# Designing a minibinder for a Rieske domain-containing protein

The target is a Rieske domain-containing protein from Roseobacteraceae.

Target sequence: MFRVESQPAIAIYRVEDEFFATAATCTHMESCLTEGYLDDDVVECALHAATFCVRNGKAMSLPATVSLRTFDVQVKDGEVLLELPEDVEAPT

Starting binder: PPPISIPEEALPQETPEETVARIRRHFGNAKEPELLAAARRFLARDLKKNPDNPVVKRAVAEFAAQ

Here is the predicted structure of the unmutated complex.
């Protein structure tokens, strides 16, 4: 898992040869998902054990009920390309 | 805005040993019961996937003793 210091911050996940991106902050509490545990395509938040599917951002278990925002990722020539929407501020 | 480019090497498929190292980095000095419980949960899952790994076994034992 890799944290991008955009505003809002974005987490990038690797699932075998696929890559996915969500908002890095758990919607249940102020916790960075990149400090959690990625098991297959499910990330678990450290603080409250909330789980999310990294493919689509959907909350998968209580206490989480609000889905994560997702972002487009492409793989090209050994690079992971995170596409930033206009409302996301890039890292300085 | 232009895309952010990250080398694939920055997103490796973690070995069980690398997972232990990351958990120690994030939780090794944690004093809060919730953070210690999180570290124990994550190491238990890593041990379940890698039951004979000596690095994982040791890490499970170390966090259990706290």
């Amino acid at each position: 898992m890799f944290r991008v210091e955009s505003q809002p911050a974005i987490a990038i996940y690797r699932v075998e040869d696929e890559f996915f991106a969500t908002a890095a902050t758990c919607t249940h509490m102020e916790s960075c998902l990149t400090e959690g545990y990625l098991d297959d395509d499910v990330v678990e938040c450290a603080l409250h054990a909330a789980t999310f599917c990294v493919r689509n951002g959907k909350a998968m278990s209580l206490p989480a009920t609000v889905s994560l925002r997702t972002f487009d990722v492409q793989v090209k020539d050994g690079e992971v390309l995170l596409e930033l929407p206009e409302d996301v501020e890039a890292p300085t | 805005p232009p895309p952010i480019s990250i080398p694939e090497e920055a997103l490796p498929q973690e070995t069980p040993e690398e997972t232990v190292a990351r958990i120690r980095r994030h939780f090794g000095n944690a004093k809060e019961p919730e953070l210690l419980a999180a570290a124990r949960r994550f190491l238990a899952r890593d041990l379940k996937k890698n039951p004979d790994n000596p690095v994982v076994k040791r890490a499970v034992a170390e966090f259990a003793a706290q």

All structures and binding outcomes here come from computation, and none is measured.

## Trial 1

Is binding gained or reduced with P to L at position 3 and P to S at position 7?

Neither; predicted binding is about unchanged. Binder L3 rests against target L81 and E83, and S7 adds a backbone hydrogen bond to target E79. Binder P1 leaves target L84 and E86, possibly offsetting those gains. The starting binder remains the template, the best design so far.

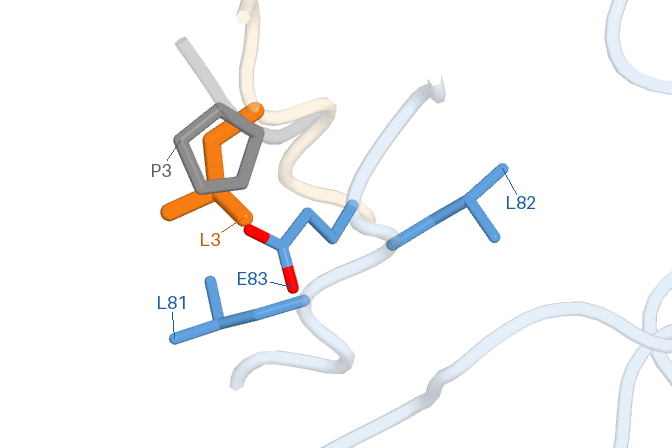
P to L at position 3, with the old side chain gray, the new one orange, and target L81, L82 and E83 blue. Each close-up shows one of several predicted models, with close polar atoms joined by dashes; the text goes by what most predictions agree on, which may be fewer bonds.

## Trial 2

How do H to R at position 26 and R to H at position 41 affect the binder?

It probably underperforms the template. In the template, H26 touches target E35, while R41 forms a salt bridge with target E44 and hydrogen-bonds to the A46 backbone. Shorter, mostly neutral histidine may miss both links, but the variant cannot be placed reliably.

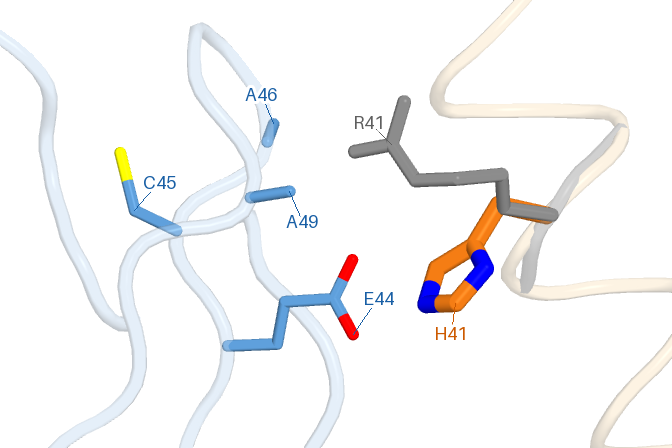
R to H at position 41, overlaid on the template's pose near target E44, C45 and A46.

## Trial 3

Are E to A at position 8 and R to Q at position 41 deleterious to binding?

Yes, the pair is predicted to be deleterious. Binder A8 keeps the backbone hydrogen bond with target G78 but loses glutamate's packing against F19 and G78. Binder Q41 offers target E44 a hydrogen bond in place of a salt bridge and no longer bonds to A46. Either loss could matter.

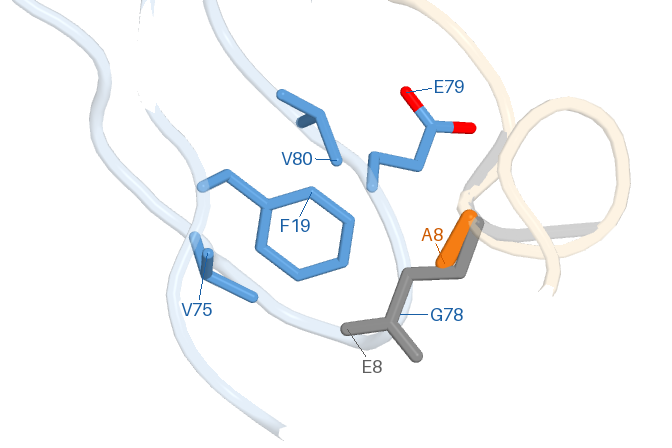
E to A at position 8, beside target F19, G78 and V80.

## Trial 4

Is it true that Q to P at position 13 and R to Y at position 45 would impair target recognition?

Not true; predicted recognition improves, and both swaps enter the template. Binder P13 settles against target R14, which gains a salt bridge with binder E8. Binder Y45 gives up arginine's salt bridges to target D39 and E44, but lies against Y37 and E44 and hydrogen-bonds to the latter. A stiffer loop, aromatic packing or both may be responsible.

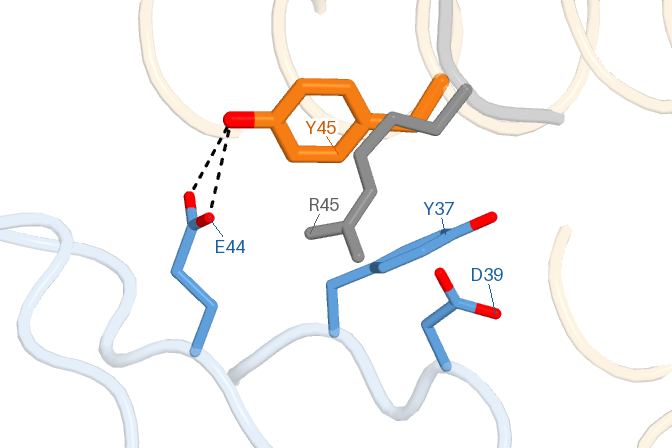
R to Y at position 45, with target Y37, D39 and E44.

## Trial 5

Does binding rise or fall with P to S at position 7 and P to F at position 13?

It is predicted to fall. Binder F13 only grazes target R14, and binder E8 loses its salt bridge there. Position 7 makes little contact either way, and serine there is tolerated in trial 1, so suspicion leans toward F13.

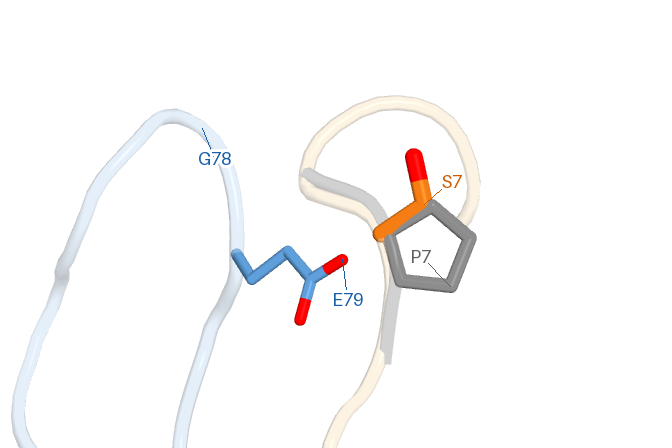
P to S at position 7, near target G78 and E79.

## Trial 6

How does a binder with P to L at position 7 and R to F at position 22 compare with the template?

It probably falls far short. The template's P7 hardly meets the target, while its R22 leans on target M1. No dependable arrangement emerges for the variant, so contacts cannot explain the drop.

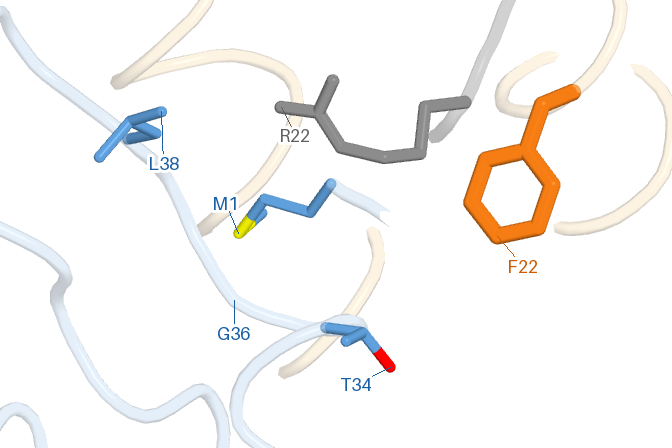
R to F at position 22, overlaid on the template's pose near target M1, T34, G36 and L38.

## Trial 7

Do P to L at position 13 and E to K at position 34 harm binding?

No, they are modelled as neutral, and the template stays. Binder L13 contacts target R14 and E16. Binder K34 draws away from target L47, but neighbouring L35 takes up that contact. The salt bridge from binder E8 to target R14 disappears, suggesting that it is dispensable here.

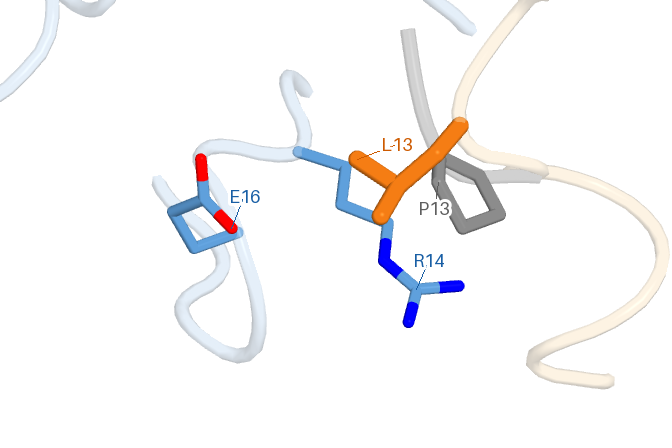
P to L at position 13, beside target R14 and E16.

## Trial 8

Would E to D at position 34 and K to N at position 49 impair recognition?

Yes, predicted recognition is severely impaired. In the template, E34 touches target L47 and K49 pairs with target D39. Both replacements are shorter, and neutral asparagine cannot form a salt bridge. These are only possible causes, since the variant's placement is uncertain.

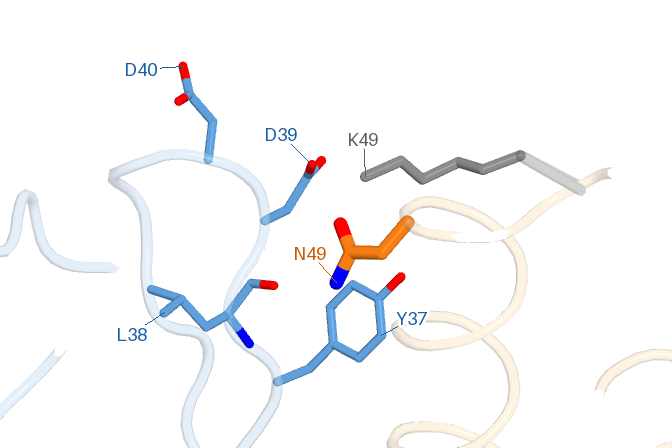
K to N at position 49, overlaid on the template's pose near target Y37, D39 and D40.

## Trial 9

Is binding gained or reduced with E to S at position 8 and Y to V at position 45?

Greatly reduced, by prediction. Binder S8 still bonds to the target G78 backbone but loses R14 and F19. Binder V45 keeps target Y37 but loses E44. Both side chains seem too short to span their former partners.

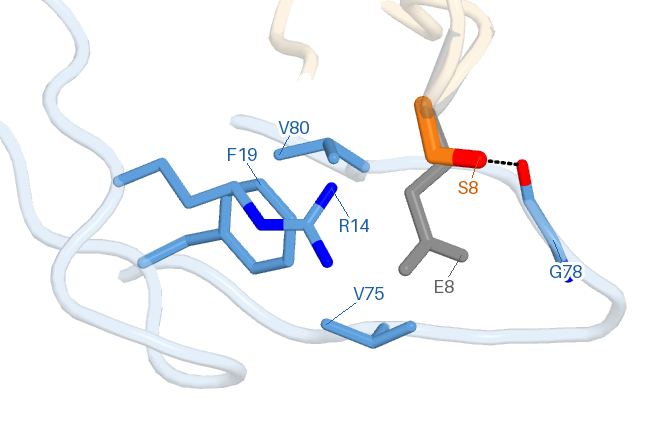
E to S at position 8, with target R14, F19 and G78.

## Trial 10

How does the binder fare with I to M at position 6 and F to Y at position 42?

It probably does worse than the template. Binder Y42 retains the ring's packing and adds hydrogen bonds to the backbone of target E44, C45 and A46. However, binder M6 shifts from target F2 to I12, and binder A10 also loses F2. Lost hydrophobic contact may outweigh the new bonds.

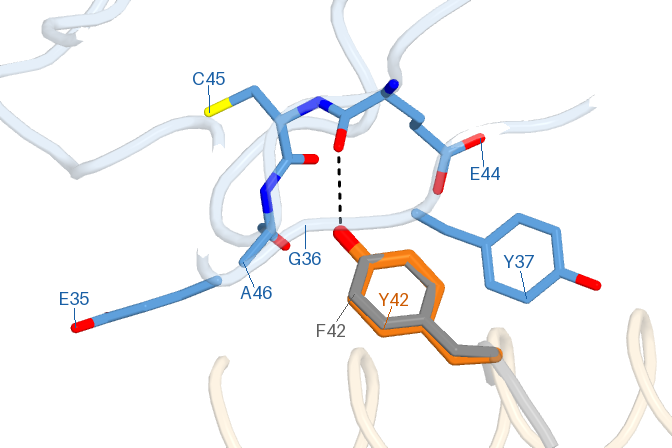
F to Y at position 42, among target Y37, E44, C45 and A46.

## Trial 11

Are P to T at position 3 and S to V at position 5 deleterious?

No, their predicted effect is neutral, and neither is kept. Both new side chains touch target L81, while binder V5 trades serine's hydrogen bond to target E79 for packing. As in trial 1, binder P1 loses contacts while P2 gains a backbone bond with target L84, suggesting an adaptable terminus.

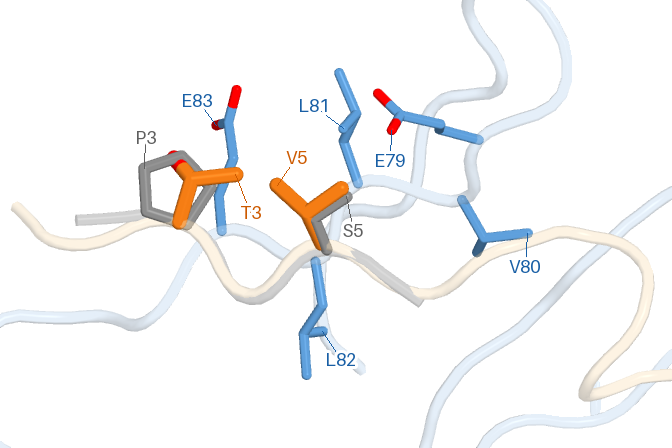
S to V at position 5 and P to T at position 3, along target E79, L81 and L82.

## Trial 12

Is it true that E to F at position 14 and R to K at position 41 would impair recognition?

True; computed recognition drops sharply. Binder E14 bonds to the target M1 backbone and touches L38, whereas F14 finds no lasting partner. Binder K41 preserves the salt bridge with target E44 but loses the bonds to the C45 and A46 backbone. Charge alone may not replace arginine's branched set of hydrogen-bond donors.

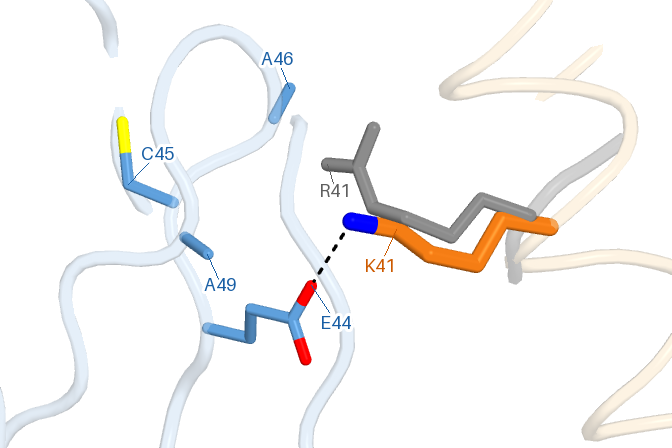
R to K at position 41, with target E44, C45 and A46.

## Trial 13

Does binding strengthen or weaken with I to L at position 6 and L to R at position 11?

It is expected to weaken greatly. Binder L11 nestles among target M1, F2, I12, F19 and V80; of these, R11 keeps only V80. A charged group plausibly suits this greasy patch poorly. Binder L6 also moves, from target F2 to I12, V80 and L82, and may share the blame.

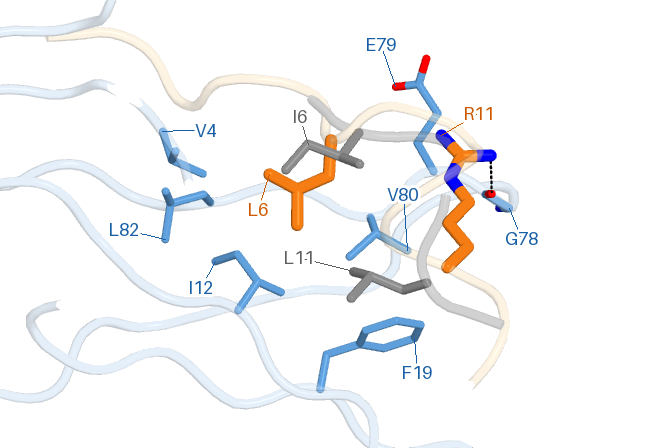
L to R at position 11 and I to L at position 6, near target I12, F19, V80 and L82.

## Trial 14

How do E to D at position 34 and F to V at position 42 affect the binder?

It probably underperforms the template by a wide margin. Binder V42 retains target G36, Y37 and A46 but misses E44, and binder D34 scarcely reaches target L47. Valine may underfill the ring's space, although D34 also features in the steep drop of trial 8.

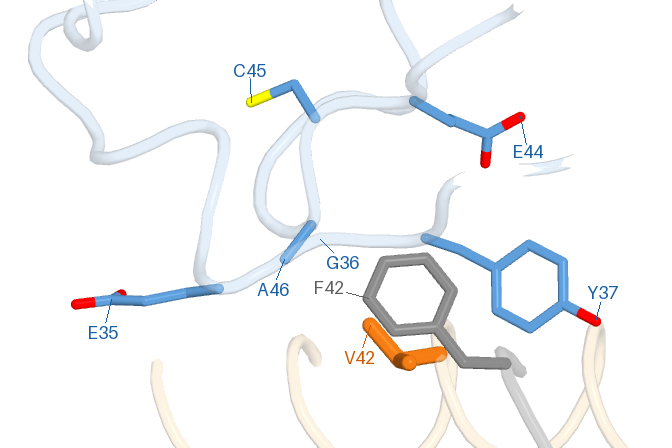
F to V at position 42, among target G36, Y37, E44 and A46.

## Trial 15

Do A to L at position 10 and D to E at position 46 harm binding?

No; they are predicted to be advantageous, and both join the template. Binder L10 meets target F2 as alanine does, but offers more hydrophobic surface. Binder E46, one carbon longer, hydrogen-bonds to target Y37, which aspartate only brushes. Either could supply the gain.

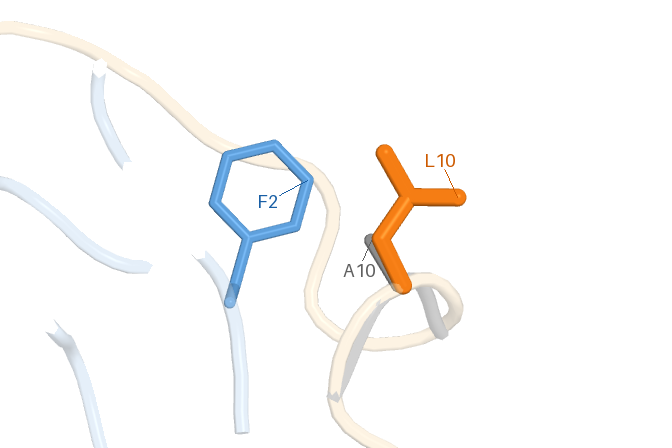
A to L at position 10, beside target F2.

## Trial 16

Would I to L at position 6 and H to R at position 26 impair recognition?

Yes, modelled recognition suffers. Binder L6 keeps isoleucine's contacts with target F2 and V80. Binder R26 gains a salt bridge with target E35 but loses histidine's bond to the T34 backbone, and binder T19 leaves target Y37. These mixed changes do not clearly explain the decline.

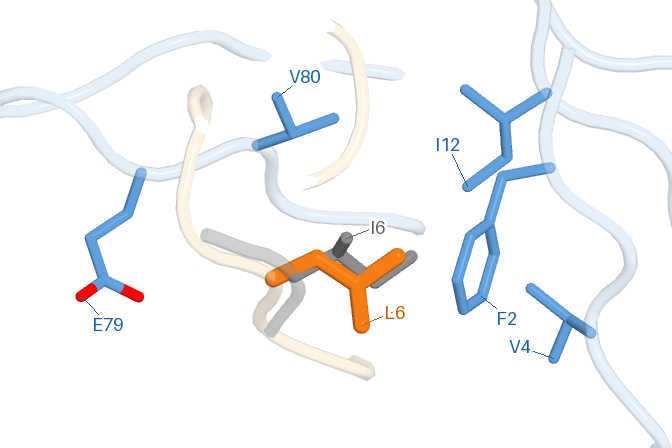
I to L at position 6, with target F2, I12 and V80.

## Trial 17

Is binding gained or reduced with S to R at position 5 and E to Y at position 46?

Predicted binding is much reduced. Binder R5 replaces a hydrogen bond to target E79 with a salt bridge, but binder Y46 loses the bond to target Y37 and holds no stable contact. Links from binder E8 to target R14 and binder H26 to target T34 also vanish, perhaps adding to the cost.

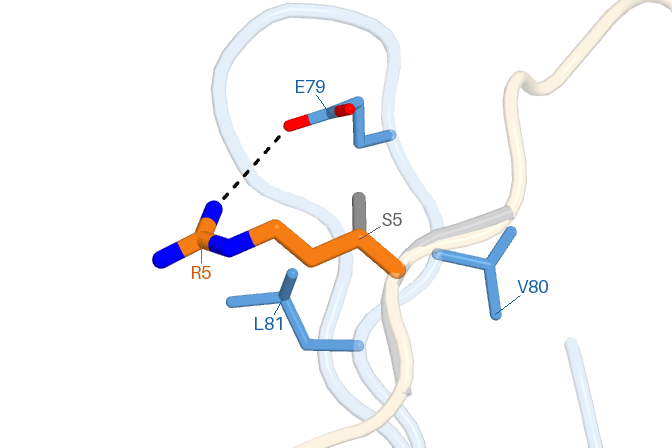
S to R at position 5, alongside target E79, V80 and L81.

## Trial 18

How does a binder with I to V at position 4 and E to T at position 18 compare with the template?

It probably outperforms the template, and both swaps are kept. Binder V4 preserves the packing against target L82, L84 and P91 and the backbone bond with L82, and adds the target's own V4. Position 18 has no persistent contact before or after. Valine may fit more neatly, but an indirect contribution from T18 remains possible.

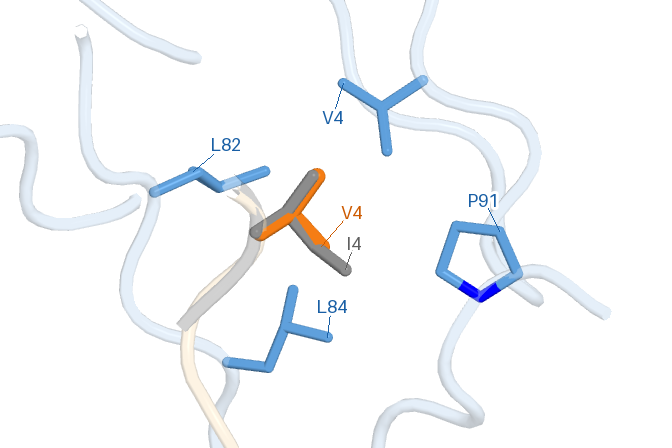
I to V at position 4, among target V4, L82, L84 and P91.

## What does this target want from a binder?

The best design combines the swaps of trials 4, 15 and 18. It has a confidently modelled interface and is predicted to bind far better than the start.

Final sequence: PPPVSIPEELLPPETPETTVARIRRHFGNAKEPELLAAARRFLAYELKKNPDNPVVKRAVAEFAAQ

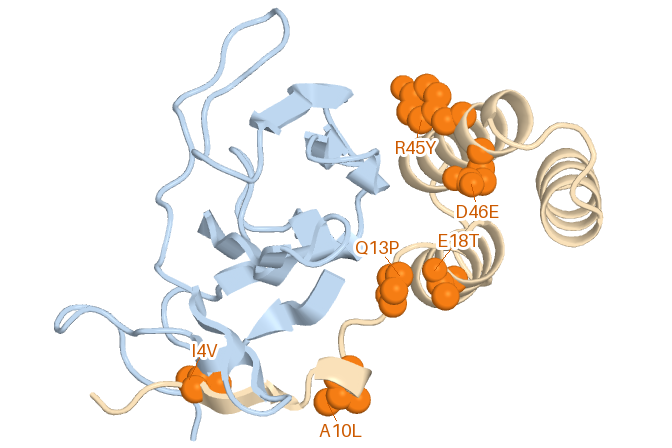
The final complex, with the target pale blue, the binder pale orange and side chains that differ from the start as orange spheres.

The predictions favor a binder strand and loop whose backbone at positions 4, 6 and 8 pairs with target L82, V80 and G78. Aliphatic side chains suit this region: binder V4, I6, L10 and L11 cover the hydrophobic surface around target F2, F19 and L82. The favored loop also has E8 and P13 against target R14, and E14 reaching the target M1 backbone.

On the binder's helices, the predictions favor H26 beside target T34 and E35, arginine at 41 for target E44 and the nearby backbone, and aromatic F42 and Y45 against target Y37 and E44. The long polar side chains of binder E46 and K49 reach target Y37 and D39, respectively.

They disfavor charge at binder position 11, shorter side chains at 8, 41, 42 and 49, valine at 45, aspartate at 34, aromatic rings at 13, 14, 22 and 46, and the replacements tried for I6 and H26. An extra salt bridge or hydrogen bond does not guarantee a predicted gain. Because every trial pairs two swaps, each single-position preference remains an inference.